User: The target is a CobB/CobQ-like glutamine amidotransferase domain-containing protein from Alphaproteobacteria. The site combines a strand's backbone, greasy side chains and charged groups, so a binder must cover nonpolar surface while satisfying the polar atoms it buries. How does this 63-residue minibinder approach that?

Target: MIFLPGGYPELHAAKLSAATTFRASMQAAAAKGVQIYGECGGYMTLGNTLTDADGVSHKMLGLLPLDTSFAKRKLHLGYRTVTAASGPFIGKYAAHEFHYATTTAAKGTPLFAATDAEGNSLGTFGLINGTTCGSFAHLIEML

Starting binder: QRRLLRALLKARRLARRLRRRQGISDDDVSDDDTDTELVRRGDLAIITVRSRGVEVVAVVFLF

A model of the two together, with the target as the first chain:
């Protein structure tokens, strides 16, 4: 498994976009069926485009059909219960979300179904595409 | 330094979850069964955690 941990891709989006050798190696790994997992900042890096705080869009790895933006910051904070029926994390998990990104496009198969601490449905989030998956959730423990 | 430690701890947690999915109990895993390697390549740190046939490669941006 290749793991992309959290970070601040919006602060370094031009450097990430210019990292052509890294992008090619990740695309080759995905093509070989290597499992790839991105968490929060790593999830956004796996996407198609990232729009920074200045409204400039940058090309990411293109492994997930995901577009994200920091141009209109919105706090996403809370505990979640997440459930996956496919991928490397089949099961139910306690998770935490903390970021200021907005999802401007997310297409294809969601990775998780989520509920808040009160049991209200938050719909689906995250994406899975072949052996590549990710979400904004920080997984805490299996339930 | 702190970013790398956090990434290593997350990679070890992921390796534990993948072992559990394969039916390997945490009680059956010793420190000798886990190998950790850190390699720097330009603006990347690559942390590899190997245990009981599970491999997690964490890729960390140093900028």
């Amino acid at each position: 498994m290749i793991f992309l941990p959290g970070g601040y891709p919006e602060l370094h989006a031009a450097k990430l976009s210019a990292a052509t050798t890294f992008r090619a190696s990740m695309q080759a790994a995905a093509a070989k069926g290597v499992q790839i997992y991105g968490e929060c900042g790593g999830y956004m890096t796996l996407g198609n485009t990232l729009t920074d705080a200045d409204g400039v869009s940058h090309k990411m790895l293109g492994l997930l059909p995901l577009d994200t933006s920091f141009a209109k910051r919105k706090l996403h904070l809370g505990y979640r219960t997440v459930t996956a029926a496919s991928g490397p994390f089949i099961g139910k998990y306690a998770a935490h979300e903390f970021h200021y990104a907005t999802t401007t496009a997310a297409k294809g198969t969601p990775l998780f179904a989520a509920t808040d601490a009160e049991g209200n449905s938050l719909g689906t989030f995250g994406l899975i595409n072949g052996t590549t998956c990710g979400s904004f959730a920080h997984l805490i423990e299996m339930l | 330094q702190r970013r790398l430690l956090r990434a290593l701890l997350k990679a070890r947690r992921l390796a534990r979850r993948l072992r559990r999915r394969q039916g390997i109990s945490d009680d059956d895993v010793s420190d000798d069964d886990t190998d950790t390697e850190l390699v720097r390549r330009g603006d990347l740190a690559i942390i590899t955690v190997r245990s009981r046939g599970v491999e997690v490669v964490a890729v960390v941006f140093l900028f």

Expert: Its third strand pairs with the target's first, with binder Glu55, Val57 and Val59 making backbone hydrogen bonds to target Met1 and Phe3. Its helix lies across target Phe3, Tyr37 and Phe89, and its C-terminal end meets target Leu16 and Phe22. All structures and effects on binding here are computed estimates, not measurements. Each candidate is compared with the template, the best design so far.

User: What happens with the binder replacements R21M, V57W and A58I? Arg21 rests on target Pro88, Val57 pairs with the target strand, and Ala58 grazes its Phe3.

Expert: This candidate scores far below the template. Trp57 reaches target Ile2 and Ile58 meets Phe3 and Pro5, but Met21 has no lasting partner. The binder shifts, pulling its Leu14 off target Tyr37 and Phe89. Added bulk on the strand may displace the helix.

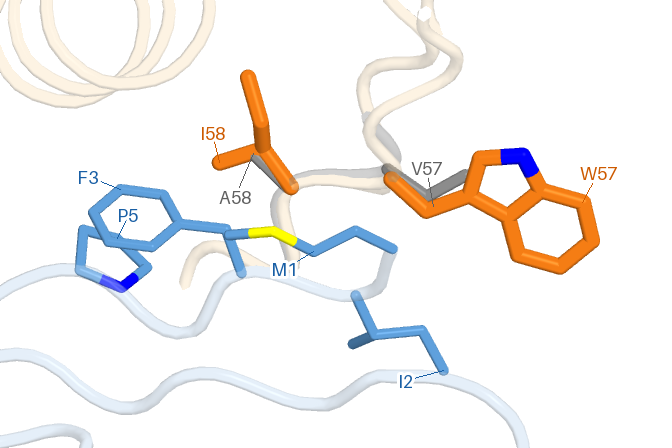
V57W and A58I beside target Met1, Ile2, Phe3 and Pro5, with old side chains gray, new ones orange and target residues blue. Each close-up shows one of several predicted models, with close polar atoms joined by dashes; a bond that most other predictions lack is treated as absent in the text.

User: And A11G, L14I and F63K? Ala11 brushes target Phe3, Leu14 sits against Phe3, Tyr37 and Phe89, and Phe63 covers His12, Lys15 and Leu16.

Expert: Predicted binding is weaker. Ile14 keeps the same partners, while Lys63 retains only target His12. Glycine and isoleucine both suit a helix less well than the residues they replace, which may contribute.

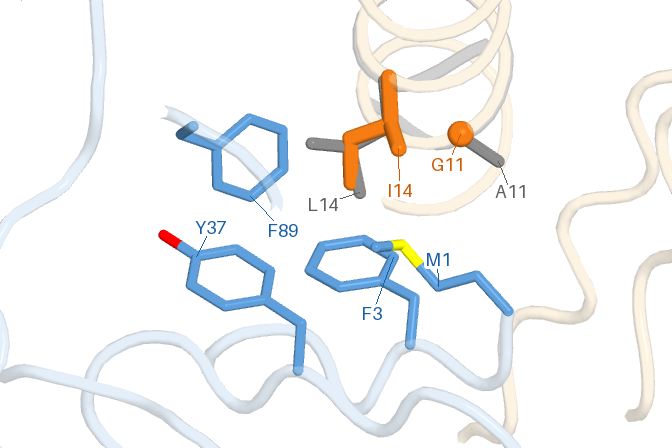
L14I and A11G with target Met1, Phe3, Tyr37 and Phe89.

User: What about R21D, R41D and F63L? Arg21 and Phe63 have the contacts just described, and Arg41 has no stable one.

Expert: It scores below the template. Asp21 hardly reaches target Pro88, Leu63 keeps only His12, and binder Leu14 leaves target Tyr37. The charge reversals could matter, but their effects cannot be separated.

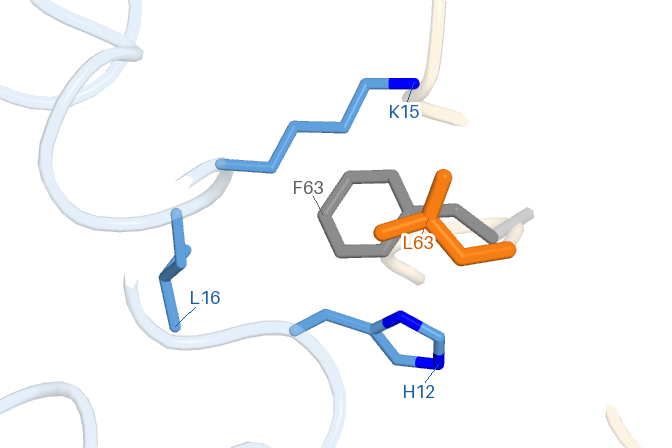
F63L near target His12, Lys15 and Leu16.

User: Suppose R17E and A58V accompany F63L. Arg17 lies on target Phe89 and Leu139 and hydrogen-bonds to the backbone of Leu139 and Ile140.

Expert: Predicted binding is much weaker. Glu17 keeps only target Phe89, Val58 meets Phe3 and Pro5, and binder Lys10 loses its hydrogen bond to target His138. A carboxylate probably fits poorly among nonpolar side chains and near target Glu141.

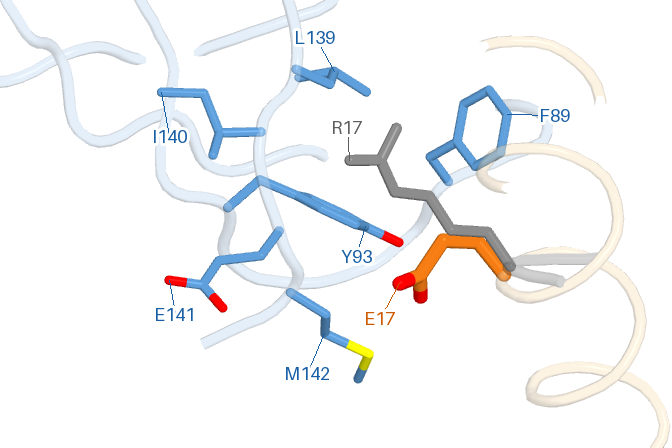
R17E with target Phe89, Tyr93, Leu139, Ile140, Glu141 and Met142.

User: How do K10R and L14Y fare? Lys10 touches target Phe3, forms a salt bridge with Glu39 and bonds to His138. Leu14 sits among the target's aromatic rings.

Expert: They score far below the template. Arg10 keeps the salt bridge but trades target His138 for the Leu139 backbone, while Tyr14 keeps the rings and bonds to target Glu39. The contacts do not explain the drop, though both larger residues may crowd the site.

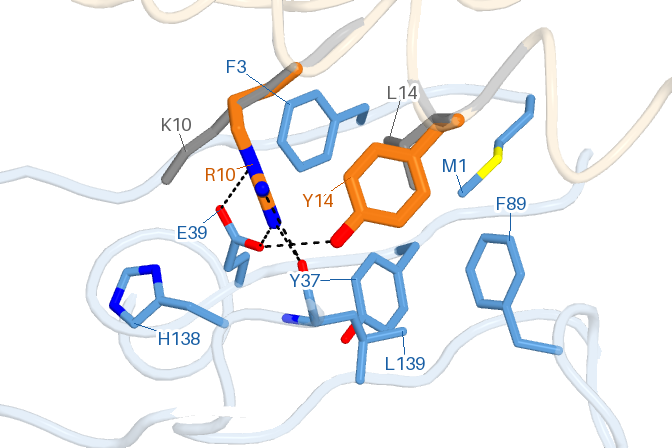
L14Y and K10R with target Phe3, Tyr37, Glu39, Phe89, His138 and Leu139.

User: Consider K10Y, V59W and F61L. Lys10 holds that salt bridge, Val59 touches target Leu4 and Phe22, and Phe61 touches Leu16 and Phe22.

Expert: Predicted binding is far weaker, and the binder has no reliable placement. Tyrosine cannot supply the charge that pairs with target Glu39, and tryptophan may overfill the space beside the strand.

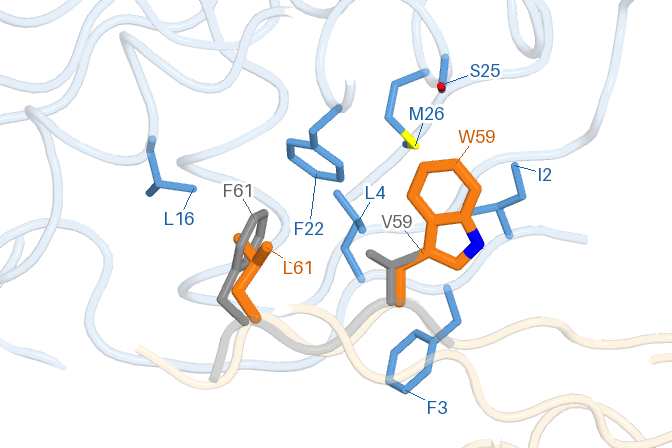
V59W and F61L with target Phe3, Leu4, Leu16 and Phe22.

User: What of R13F, L18I and F63V? Arg13 skims target Leu139 and Ile140, Leu18 contacts Met1, and Phe63 spans His12, Lys15 and Leu16.

Expert: The candidate scores about level with the template, which stays. Phe13 lies on target Ile140 and Glu141, Ile18 keeps Met1, and Val63 keeps only His12. Either gains offset losses or the ring at binder position 63 is dispensable.

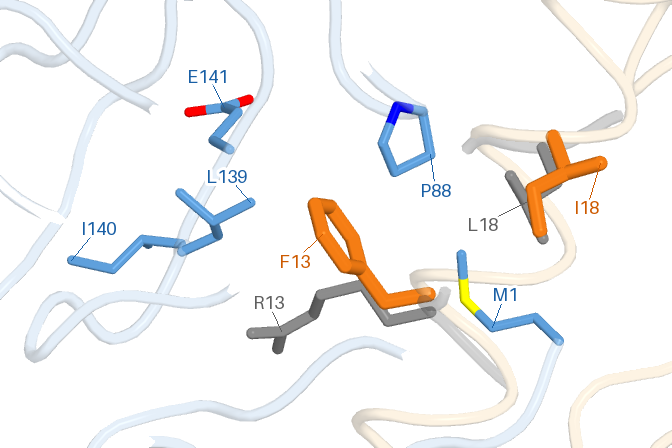
R13F and L18I with target Met1, Pro88, Leu139, Ile140 and Glu141.

User: And V56F with F63H? Val56 only grazes target Met1 and Phe3, and Phe63 is as before.

Expert: This pair scores below the template. Phe56 presses on target Met1 and Phe3, and His63 retains just His12. The binder moves, and its Lys10 loses target Phe3, Glu39 and His138. The new ring may be pushing the helix aside.

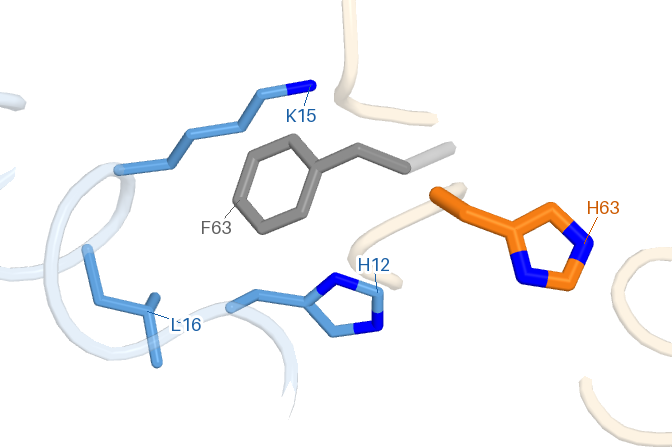
F63H beside target His12, Lys15 and Leu16.

User: Take A7K, L18M and F61N. Ala7 lightly touches target Phe3 and Pro5, Leu18 meets Met1, and Phe61 covers Leu16 and Phe22.

Expert: Predicted binding is much weaker. Lys7 contacts target Pro5 and bonds to the Gly6 backbone, Met18 keeps Met1, and Asn61 scarcely reaches Leu16. Binder Leu14 loses target Tyr37. A long lysine may disturb the helix's seating, or asparagine may be too polar for its patch.

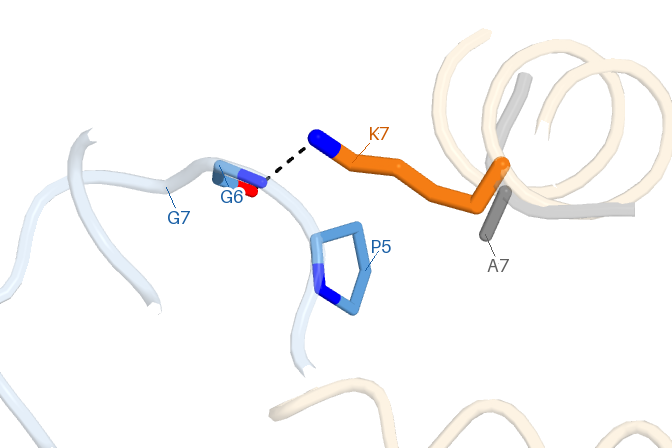
A7K with target Pro5, Gly6 and Gly7.

User: What comes of R13M, L18F and V60T? Arg13 skims target Leu139 and Ile140, Leu18 lies on Met1, and Val60 brushes Pro5.

Expert: The result scores below the template. Phe18 adds target Pro88 and Thr60 settles on Pro5, but Met13 finds no steady partner. Binder Phe63 also loses target Leu16. These mixed changes point to no clear cause.

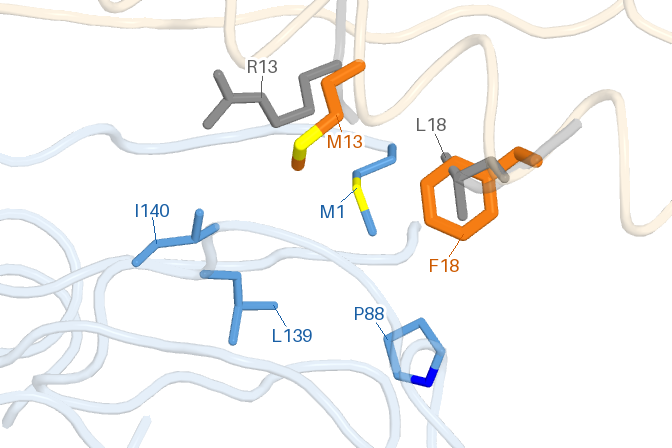
L18F and R13M with target Met1, Pro88, Leu139 and Ile140.

User: How about A11Y and E55F? Ala11 is just within reach of target Phe3, and Glu55 pairs with the Met1 backbone.

Expert: Predicted binding is far weaker, with no trustworthy arrangement of the complex. Phenylalanine could make the same backbone bond, so a plausible culprit is tyrosine lacking room beside target Phe3.

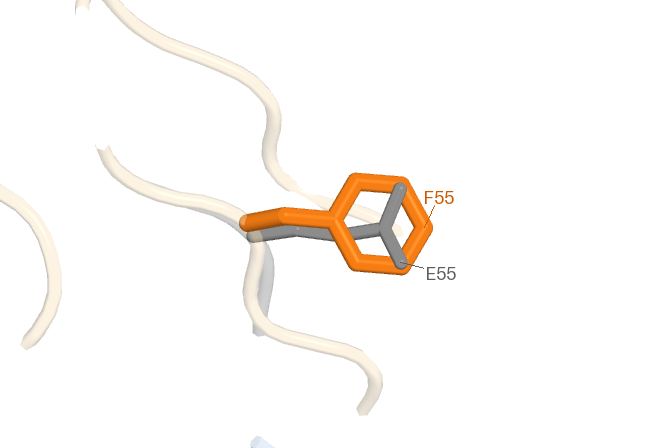
E55F, with no target residue near enough to be drawn.

User: And A58Y with F61W? Ala58 grazes target Phe3, and Phe61 rests on Leu16 and Phe22.

Expert: These score below the template. Tyr58 meets target Phe3 and Pro5, and Trp61 adds Ala19, but binder Lys10 loses its hold on target Phe3, Glu39 and His138. Every enlargement of Ala58 comes with a disturbed Lys10, suggesting competition for space.

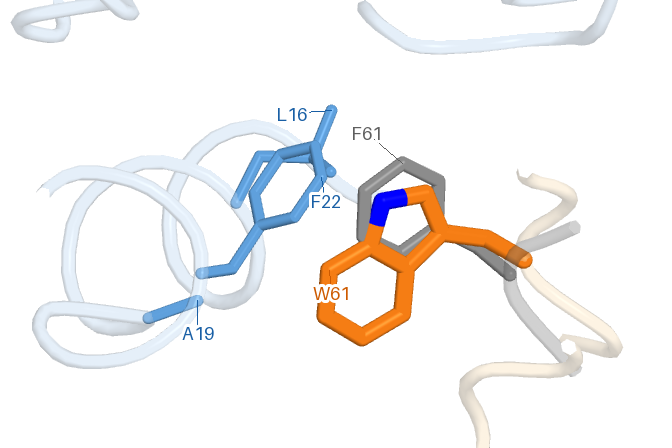
F61W with target Leu16, Ala19 and Phe22.

User: What do R21A and F61P do? The old side chains lie on target Pro88 and on Leu16 and Phe22, respectively.

Expert: Predicted binding is essentially unchanged, and the template stays. Ala21 and Pro61 only skim target Pro88 and Leu16, while binder Leu14 gains target Met1. Neither large side chain seems essential, so the loss of Phe61's contacts alone is unlikely to explain the asparagine candidate.

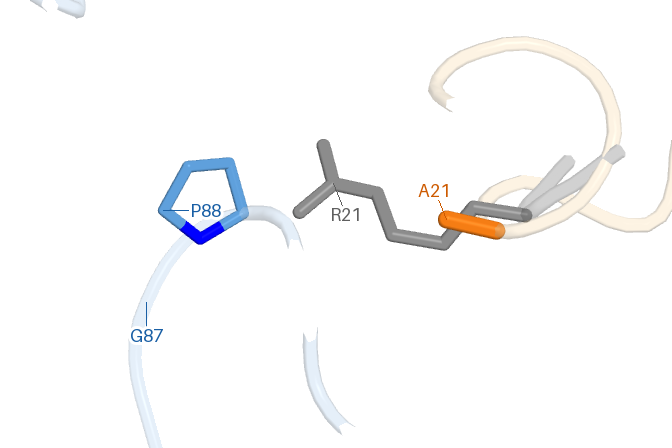
R21A beside target Gly87 and Pro88.

User: What about R17L and E37T? Arg17 touches target Phe89 and Leu139 and bonds to the nearby backbone. Binder Glu37 has no steady target contact.

Expert: This candidate scores above the template and replaces it. Leu17 lies against target Tyr93, Leu139 and Glu141, while Thr37 stays clear of the target. Binder Arg13 takes over a bond to the target Leu139 backbone, and binder Leu18 and Arg21 gain target Phe89. A nonpolar residue probably suits this patch better, although E37T could contribute indirectly.

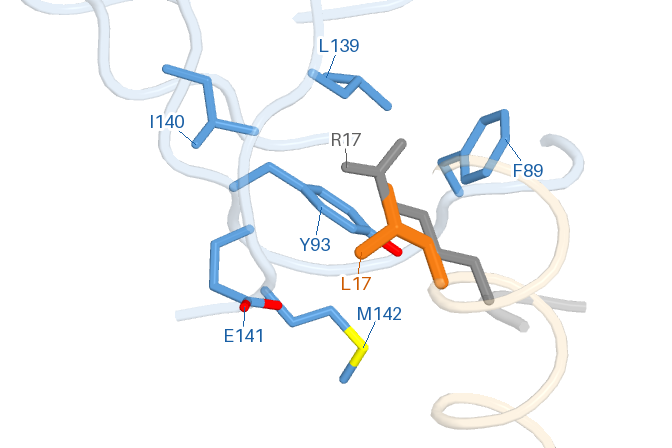
R17L with target Phe89, Tyr93, Leu139, Ile140, Glu141 and Met142.

User: On that template, how do R13V and L18F fare? Arg13 now bonds to target Leu139 and touches Ile140, and Leu18 contacts Met1, Pro88 and Phe89.

Expert: Predicted binding is much weaker. Val13 cannot make the side-chain hydrogen bond, Phe18 loses target Phe89, and binder Arg21 gives up Phe89 and its bond to Pro88. Both candidates with Phe18 score lower, so that ring may fit badly, though both also lose Arg13.

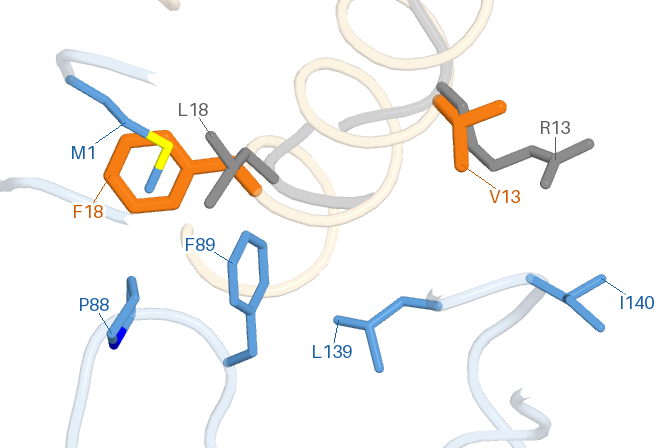
L18F and R13V with target Met1, Pro88, Phe89, Leu139 and Ile140.

User: And Q1N, R21S and F61L? Gln1 has no lasting contact, Arg21 bonds to the target Pro88 backbone and touches Pro88 and Phe89, and Phe61 covers Leu16 and Phe22.

Expert: They score about the same as the template and are not kept. Asn1 remains free, Ser21 preserves the hydrogen bond, and Leu61 keeps both partners. The smaller residues appear sufficient.

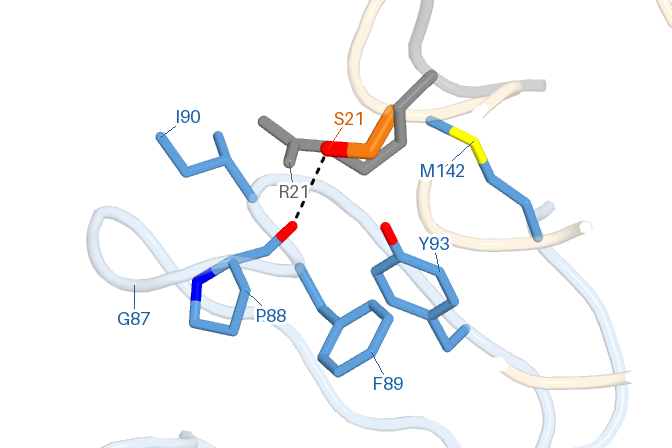
R21S with target Gly87, Pro88, Phe89, Ile90, Tyr93 and Met142.

User: What if R21S and F61L replace those same side chains without Q1N?

Expert: Again predicted binding hardly changes, and the template stands. The contacts match the previous candidate's, including binder Leu17 exchanging target Tyr93 for Phe89. Q1N therefore seems immaterial.

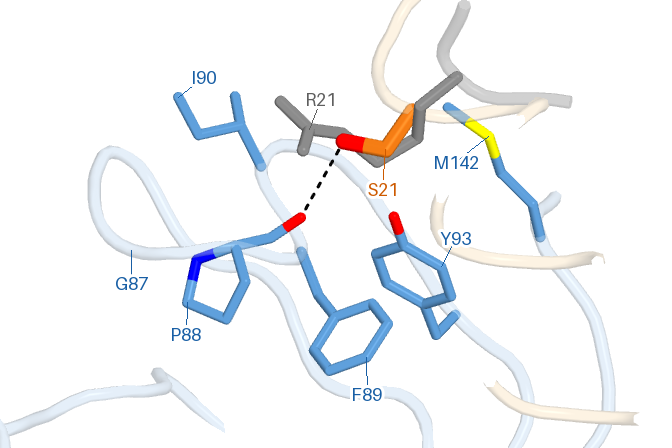
R21S near target Pro88, Phe89 and Ile90.

User: How do L5R, L17F and F61L turn out? Leu5 has no steady target partner, Leu17 touches target Tyr93, Leu139 and Glu141, and Phe61 touches Leu16 and Phe22.

Expert: Predicted binding is stronger, making this the template. Phe17 keeps leucine's partners and adds target Phe89 and Met142. Leu61 holds the same patch, Arg5 stays off the target, and binder Asp43 forms a salt bridge with target Lys15. The ring probably fills the nonpolar patch more completely, but no candidate isolates it.

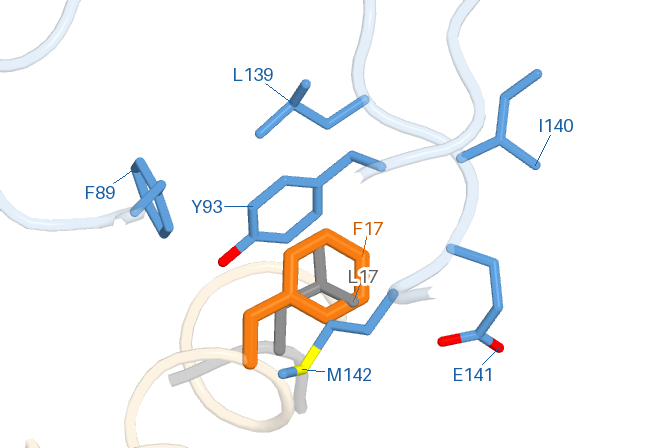
L17F with target Phe89, Tyr93, Leu139, Ile140, Glu141 and Met142.

User: Which design is best overall?

Expert: That one, carrying L5R, R17F, E37T and F61L relative to the start. It scores far above the starting binder, and its interface is predicted with confidence.

Final binder: QRRLRRALLKARRLARFLRRRQGISDDDVSDDDTDTTLVRRGDLAIITVRSRGVEVVAVVLLF

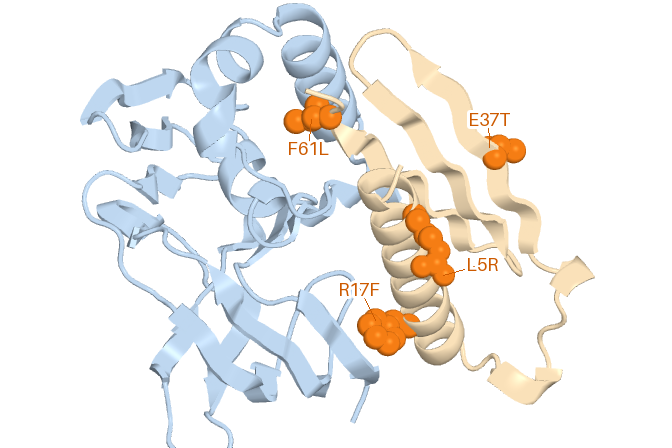
The final complex, with the target pale blue, the binder pale orange and side chains that differ from the start as orange spheres.

User: What does this target want from a binder?

Expert: The predictions favor a strand paired with target Met1 and Phe3 through binder positions 55, 57 and 59, beside a helix with a nonpolar face. On that face they favor leucines at 14 and 18 and a hydrophobic residue at 17, best of all phenylalanine among those tried, against target Phe89, Tyr93, Leu139 and Met142.

Charged binder residues complete the modelled interface: Lys10 meets target Glu39 and His138, Arg13 bonds to the Leu139 backbone, Arg16 and Arg20 pair with Glu141, and Asp43 pairs with Lys15. Binder positions 21 and 61 accept smaller side chains, with leucine enough at 61 to cover target Leu16 and Phe22.

The predictions disfavor an acid at binder position 17, tyrosine at 10 or 14, phenylalanine at 18, and extra bulk at 7, 11 or 56 to 59. These warnings come from combined replacements, so each is tentative, but new contacts repeatedly fail to improve predicted binding when they come with a displaced helix.